Target, a DUF2190 family protein: MSDSNTIVSMIAGGAITEFALVKINGAGKVEVATLATADSTFGVAQRAASAGEAVDVVIHGVTRVISGAALTLATTPILAVTTAGKVQACQVADTTFFPVARALPNVNQLTTADGDQMKVFFFGPVSRAS

Starting nanobody, numbered sequentially along the chain: QVQLQESGGGLVQAGGSLRLSCAASGNTSIISYMGWYRQAPGKEREFVAAIDRDGTPDYADSVKGRFTISRDNAKNTVYLQMNSLKPEDTAVYYCASSNPGYWGQGTQVTVSS

Modelled complex:
């Protein structure tokens, strides 16, 4: 199966790390997404960028992200944004967190540590009922 | 394998200050961030503030400029200094770590007008 994704070019509104989750700011530029904006995650930056640089962003489909936690991927199918545009486990029933991606584990990566790259299917944030 | 214990809640008049503490114990090497969420009666739990291992803080817009999060890595403890408190800050404040399954039991903060 080929890796499929949808990519858009955006302008960075600040420093972006490679494979960070990003949000759109008030000027229409992308910035690293955080816990404070978990419901607004726009996509995944495909390279590091400085403010004003163009950066490709995956908005749907297969990409890499950075794990912000020690994860066991077989038991962590759904991910949410955490600090610094990284991902953490997301229990789907917990409305505190907004699912953004599905983990895609493989035989060569069954666990992560904080800072590890990992393969995911990004689907964007899912609306939560209040 | 990680336990989180909050302290420092209480009753305070509007405009006052409180400092919350959250101490982590157990297998603390797996923690990448610690932070605070709060839940008022009849409302969903909402993000307040978090700080990662590098000391980079993040704040909800509703608390920016009033709350300050800090971390003592030697003690595996985070602090939330809450200044200029408002009645709408009344809630149970929960400490959380990077694994959403690690929550404290909560500490009540009540801000009277």
């Amino acid at each position: 199966m080929s890796d499929s994704n949808t990519i858009v070019s955006m302008i960075a509104g600040g420093a972006i790390t490679e494979f960070a989750l990003v949000k759109i700011n008030g000027a229409g530029k992308v910035e690293v997404a955080t816990l404070a904006t978990a419901d607004s995650t726009f996509g995944v930056a495909q390279r590091a960028a400085s403010a004003g640089e163009a950066v490709d962003v995956v908005i749907h489909g297969v990409t890499r992200v950075i794990s912000g936690a020690a994860l066991t991927l077989a038991t962590t199918p759904i991910l949410a944004v955490t600090t610094a545009g990284k991902v953490q486990a997301c229990q789907v029933a917990d409305t505190t967190f907004f699912p953004v991606a599905r983990a895609l584990p493989n035989v060569n990566q069954l666990t992560t540590a904080d800072g590890d790259q990992m393969k995911v299917f990004f689907f964007g944030p899912v609306s939560r009922a209040s | 394998q990680v336990q989180l214990q909050e302290s420092g809640g209480g009753l305070v008049q509007a405009g006052g200050s409180l400092r919350l503490s959250c101490a982590a114990s157990g297998n603390t090497s797996i923690i990448s961030y610690m932070g605070w969420y709060r839940q008022a009666p009849g409302k969903e739990r909402e993000f307040v503030a978090a700080i990662d291992r590098d000391g980079t803080p993040d704040y909800a817009d509703s608390v920016k400029g009033r709350f300050t999060i800090s971390r003592d890595n030697a003690k595996n403890t985070v602090y939330l200094q809450m200044n200029s408190l408002k009645p709408e800050d009344t809630a149970v404040y929960y400490c959380a770590s990077s694994n959403p399954g690690y929550w404290g039991q909560g500490t009540q903060v009540t801000v009277s007008s």

All structures and effects described here are computed, not measured, and may not reflect real binding.

## Mutant 1

This binder carries Ser32→Thr and Gly101→Arg, and is predicted to outperform the starting design. In CDR3, Gly101 only grazes target Gln91, whereas arginine hydrogen-bonds to it through the backbone and reaches target Thr96 and Phe97. In CDR1, Thr32 loosens serine's hold on target Gly68 and Asp114. Neither substitution is isolated, and both enter the incumbent, the best design so far.

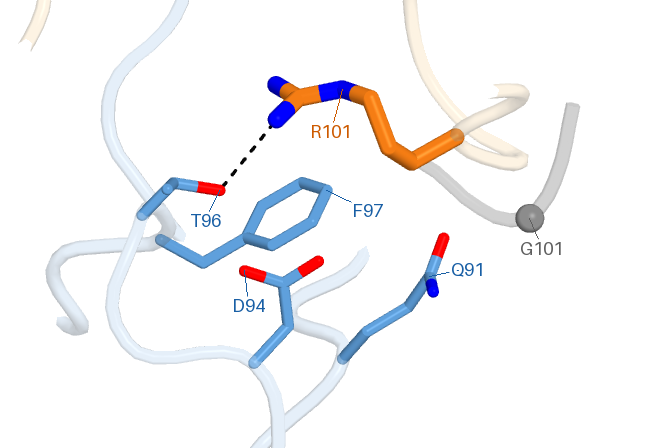
Gly101→Arg near target Gln91, Thr96 and Phe97, with the old side chain gray, the new orange and target residues blue. Throughout, dashed lines are the polar contacts of just the one model drawn; the text follows the consensus of the predictions, so the two can differ.

## Mutant 2

If Asn99→Ala were made, predicted binding would improve. This CDR3 residue gives up hydrogen bonds to target Ala89 and Gln91, keeps its packing on Ala89 and Phe97, and gains packing and a backbone hydrogen bond with Gln88. The smaller side chain may let the loop settle closer. Ala99 is kept.

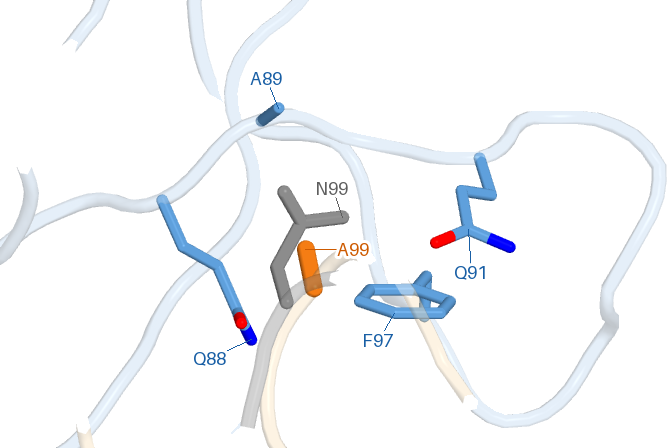
Asn99→Ala beside target Gln88, Ala89, Gln91 and Phe97.

## Mutant 3

On this prediction, Pro100→Ser makes binding much weaker. Proline only brushes target Gln91, and serine makes no lasting contact, but neighbouring Ala99 loses target Gln88. Proline's rigid ring probably shapes CDR3.

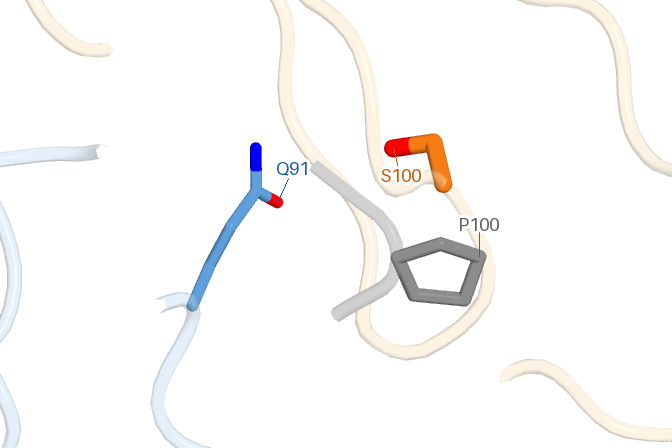
Pro100→Ser near target Gln91.

## Mutant 4

Flag on Ala50→Met: large predicted affinity loss. Methionine in CDR2 packs against target Leu35, which alanine hardly reaches. However, binder Tyr33 loses target Leu35 and Gln88, and binder Asp52 loses Thr83, suggesting that the added bulk displaces more useful contacts.

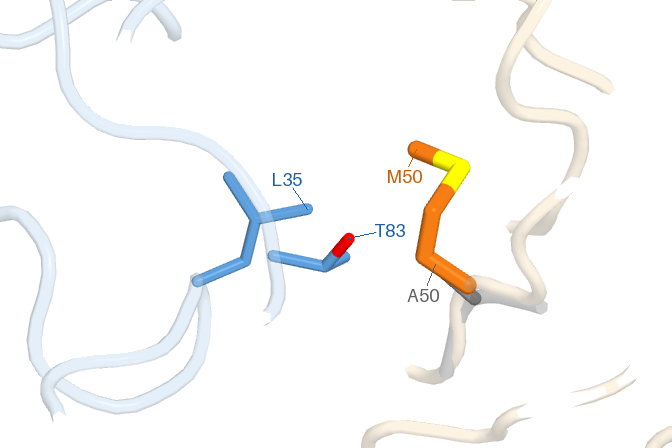
Ala50→Met beside target Leu35 and Thr83.

## Mutant 5

With Ser98→Tyr, the binder falls far below the incumbent in predicted binding. Serine in CDR3 only skims target Gln88. Tyrosine packs on Gln88 and Phe97 and hydrogen-bonds to the Ala89 backbone, but apparently crowds binder Ala99 away from Gln88 and Ala89.

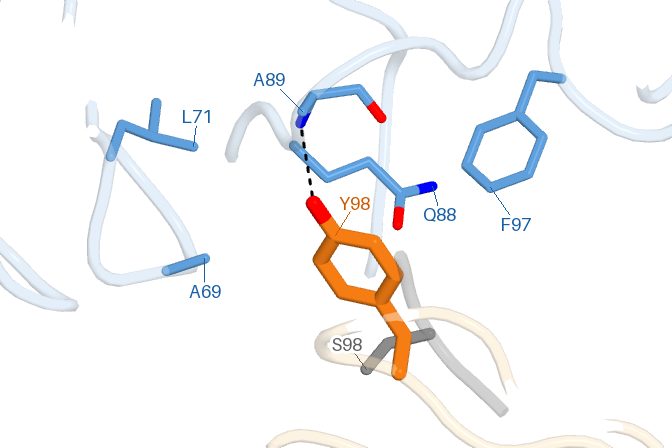
Ser98→Tyr among target Gln88, Ala89 and Phe97.

## Mutant 6

Making Arg101→Pro is expected to compromise binding. Proline packs against target Gln91 and Phe97 but drops arginine's hydrogen bonds to Gln91 and Thr96. Binder Ala99 also loses its bond to target Gln88, so the loop may sit differently.

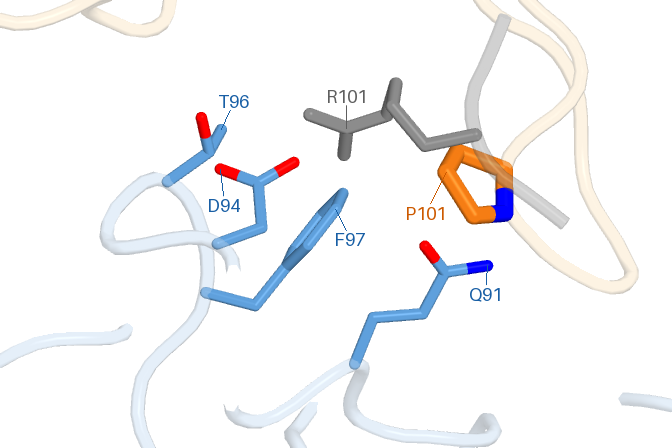
Arg101→Pro near target Gln91, Thr96 and Phe97.

## Mutant 7

In the model, Asp52→Gln weakens binding sharply. Both CDR2 side chains rest on target Thr83, and the contacts do not explain the drop. Aspartate's shorter reach or negative charge may matter.

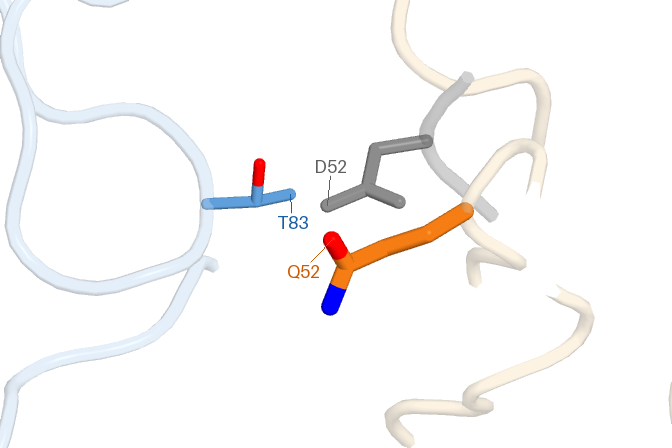
Asp52→Gln beside target Thr83.

## Mutant 8

Flag on Asp58→Ile: large predicted affinity loss. In CDR2, aspartate hydrogen-bonds to target Thr34 and the backbone of Leu35 and Ala36. Isoleucine's side chain cannot hydrogen-bond, a plausible cause, though the mutant's placement is too uncertain to read its contacts.

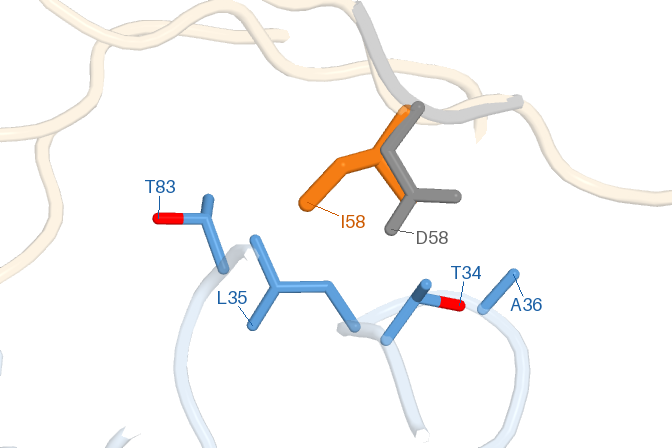
Asp58→Ile, laid onto the incumbent's pose, near target Thr34, Leu35 and Ala36.

## Mutant 9

The binder carrying Ala50→Ser and Tyr59→Ser is predicted to underperform the incumbent badly. Before and after, these CDR2 positions lie just within reach of target Leu35 and Ala36, respectively. Elsewhere, binder Tyr33 loses its bond to target Gln88, and Ala99 lifts off Ala89 and Phe97. The damage looks indirect and cannot be assigned to either substitution.

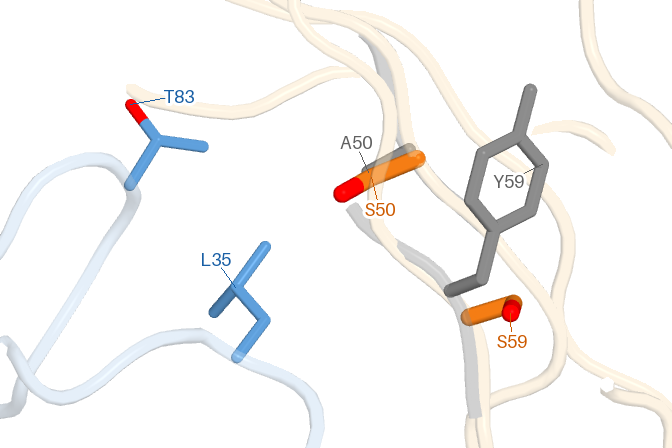
Ala50→Ser and Tyr59→Ser, with target Leu35 and Thr83.

## Mutant 10

With Pro57→Leu, predicted binding improves. Neither residue steadily touches the target, so removing proline may let CDR2 readjust. Binder Asp52 gains a hydrogen bond to target Thr83, and Thr56 packs on Ala84. Binder Asp58 trades its bonds to target Thr34 and Ala36 for packing on Leu35. Leu57 joins the incumbent.

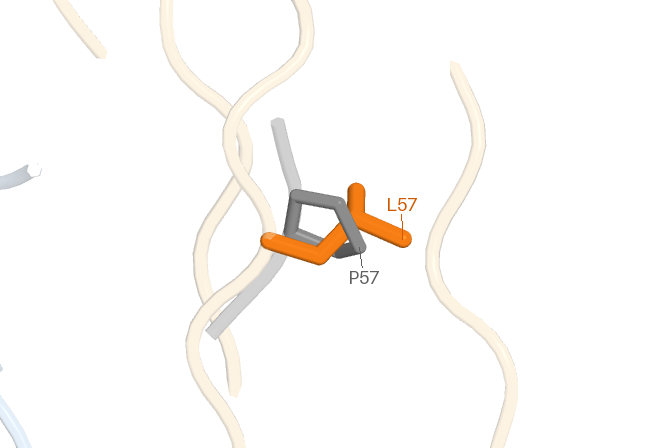
Pro57→Leu, with no target residue close enough to draw.

## Mutant 11

On this prediction, Thr32→Gln makes binding much weaker. Threonine by now packs on target Ala69, and so does glutamine. Binder Thr56 loses target Ala84, but the contacts leave so large a drop unexplained.

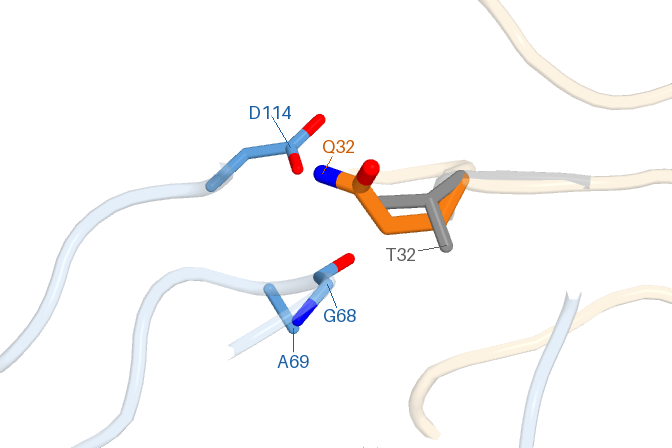
Thr32→Gln near target Gly68, Ala69 and Asp114.

## Mutant 12

Flag on Tyr59→Phe: predicted affinity about unchanged. Either ring makes only glancing contact with target Ala36, so the hydroxyl appears dispensable. The incumbent keeps tyrosine.

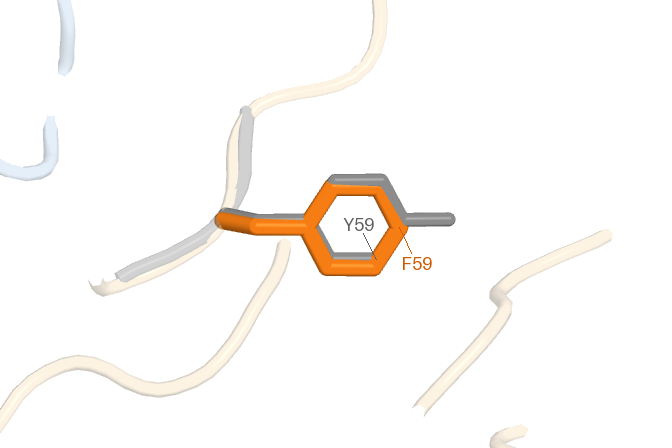
Tyr59→Phe, with no target residue close enough to draw.

## Mutant 13

Carrying Asp52→Asn and Pro100→Arg, the binder trails far behind the incumbent in predicted binding and cannot be placed reliably. The substitutions remove a carboxylate that bonds to target Thr83 and the proline beside target Gln91. Both positions are sensitive alone, so either could be responsible.

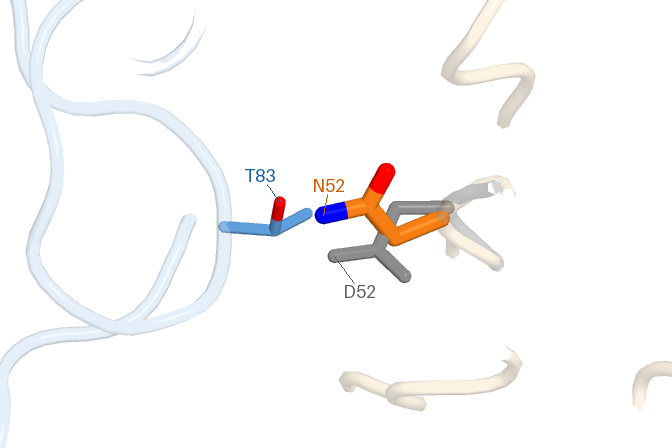
Asp52→Asn, laid onto the incumbent's pose, beside target Thr83.

## Mutant 14

If Tyr33→Asp were made, predicted binding would suffer greatly. This CDR1 tyrosine lies against target Leu35 and Thr83 and hydrogen-bonds to Gln88. Aspartate offers only a bond to target Thr82, and is probably too short and polar to cover the patch. Binder Ala99 also loses target Ala89 and Phe97.

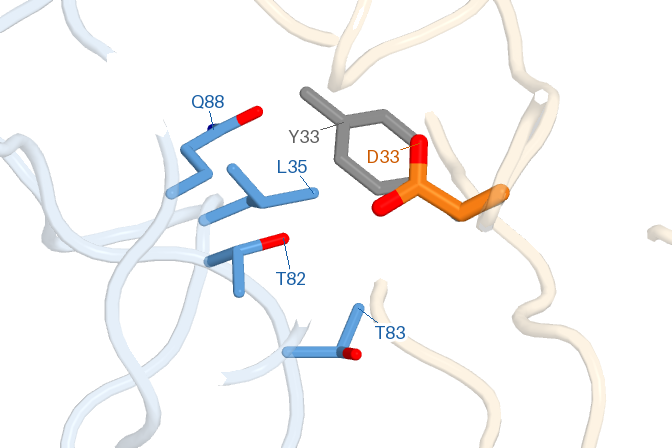
Tyr33→Asp among target Leu35, Thr82, Thr83 and Gln88.

## Mutant 15

In the model, Arg101→Gln makes binding far weaker. The shorter, neutral side chain loses target Thr96 and Phe97 and scarcely meets Gln91. Binder Ala99 again releases target Gln88, suggesting that arginine helps seat the whole loop.

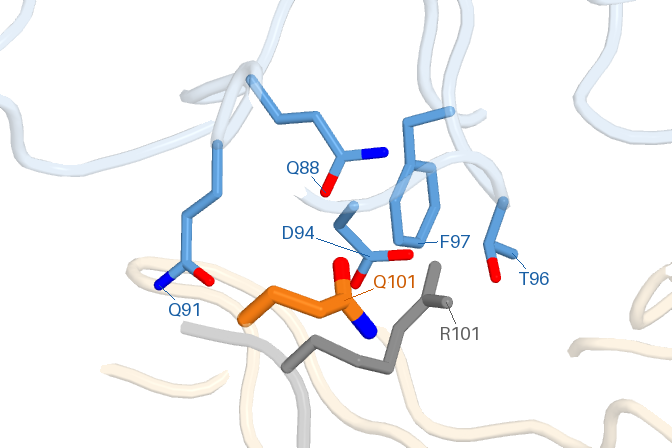
Arg101→Gln near target Gln88, Gln91, Thr96 and Phe97.

## Mutant 16

Flag on Arg101→Lys: large predicted affinity loss. Lysine keeps the positive charge and the contacts with target Gln91, Thr96 and Phe97, so these alone are not enough. Binder Ala99 still loses its bond to target Gln88, and Thr56 leaves Ala84. Arginine's flat guanidinium group may position the loop in a way lysine cannot.

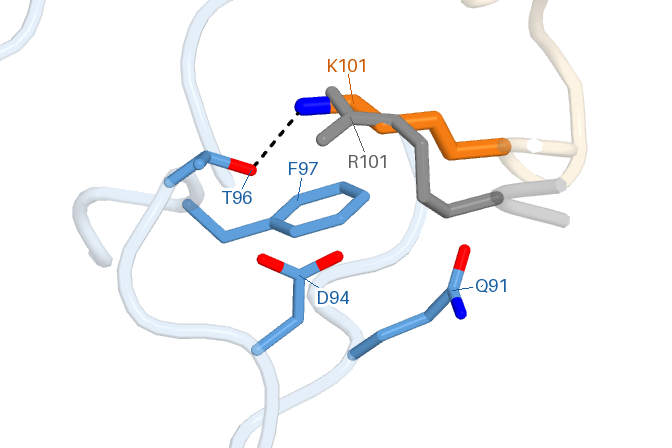
Arg101→Lys near target Gln91, Asp94, Thr96 and Phe97.

## Mutant 17

The binder with Tyr33→Ile and Pro100→Thr is predicted to do far worse than the incumbent, and has no dependable pose. Isoleucine is hydrophobic but lacks tyrosine's ring and its means of bonding to target Gln88, while threonine removes proline's constraint on CDR3. Their effects cannot be separated.

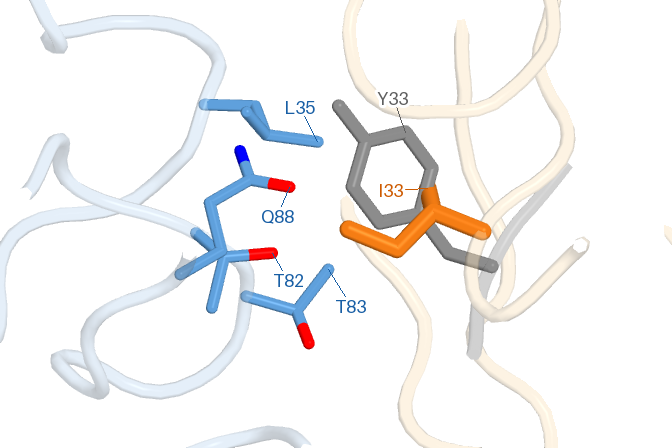
Tyr33→Ile, laid onto the incumbent's pose, near target Leu35, Thr83 and Gln88.

## Mutant 18

Making Arg101→Tyr is expected to impair binding severely. The ring packs on target Gln88, Gln91 and Phe97, but the hydrogen bonds to Gln91 and Thr96 disappear. As with every replacement of Arg101, binder Ala99 loses its bond to target Gln88, although this does not explain why proline costs least.

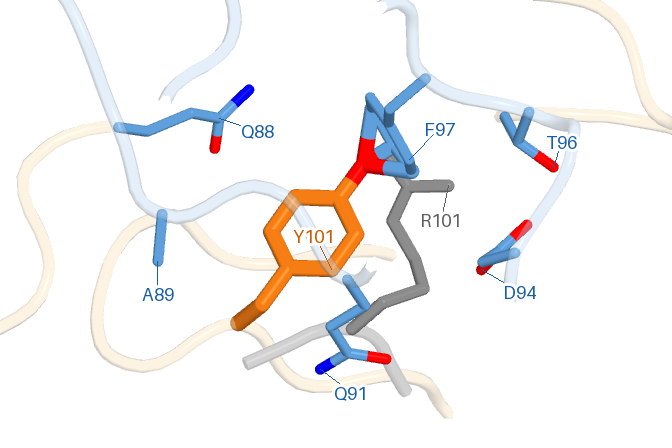
Arg101→Tyr among target Gln88, Gln91, Thr96 and Phe97.

## What the predictions favor

The best design is mutant 10, combining Ser32→Thr, Pro57→Leu, Asn99→Ala and Gly101→Arg. Its interface is confidently modelled, and its predicted binding is far better than the starting design's.

Final sequence: QVQLQESGGGLVQAGGSLRLSCAASGNTSIITYMGWYRQAPGKEREFVAAIDRDGTLDYADSVKGRFTISRDNAKNTVYLQMNSLKPEDTAVYYCASSAPRYWGQGTQVTVSS

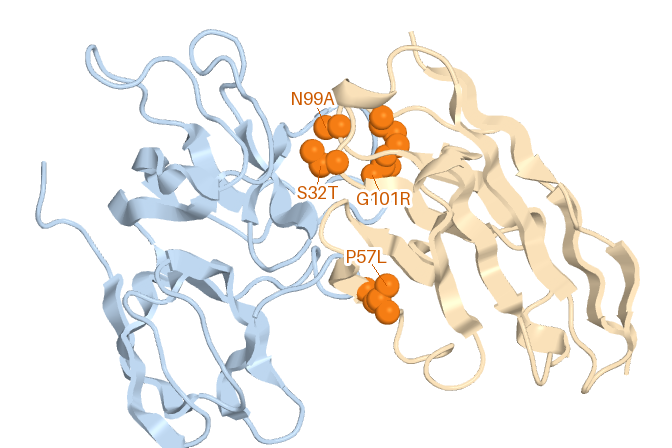
The final complex, with the target pale blue, the binder pale orange and side chains that differ from the start as orange spheres.

The predictions favor a CDR3 seated closely on the target's Gln88–Ala89 strand. That means small residues at binder positions 98 and 99, proline at 100, and arginine at 101 to engage target Gln91, Thr96 and Phe97. Framework Tyr37, Arg45 and Trp103 also pack on target Thr96, and Glu44 bonds to Ser130, though none of these is tested.

Around target Leu35 and Thr83, the model favors binder Tyr33 for packing and for its bond to Gln88, with Asp52 and Asp58 as short hydrogen-bond acceptors. It prefers alanine to methionine at 50, threonine to glutamine at 32 and leucine to proline at 57, while either tyrosine or phenylalanine serves at 59.

The changes to avoid are added bulk at 50 or 98, removal of Pro100, and replacement of Tyr33, Asp52, Asp58 or Arg101, even lysine for arginine. New contacts do not help predicted binding here when they cost Tyr33 or Ala99 its hydrogen bond to target Gln88.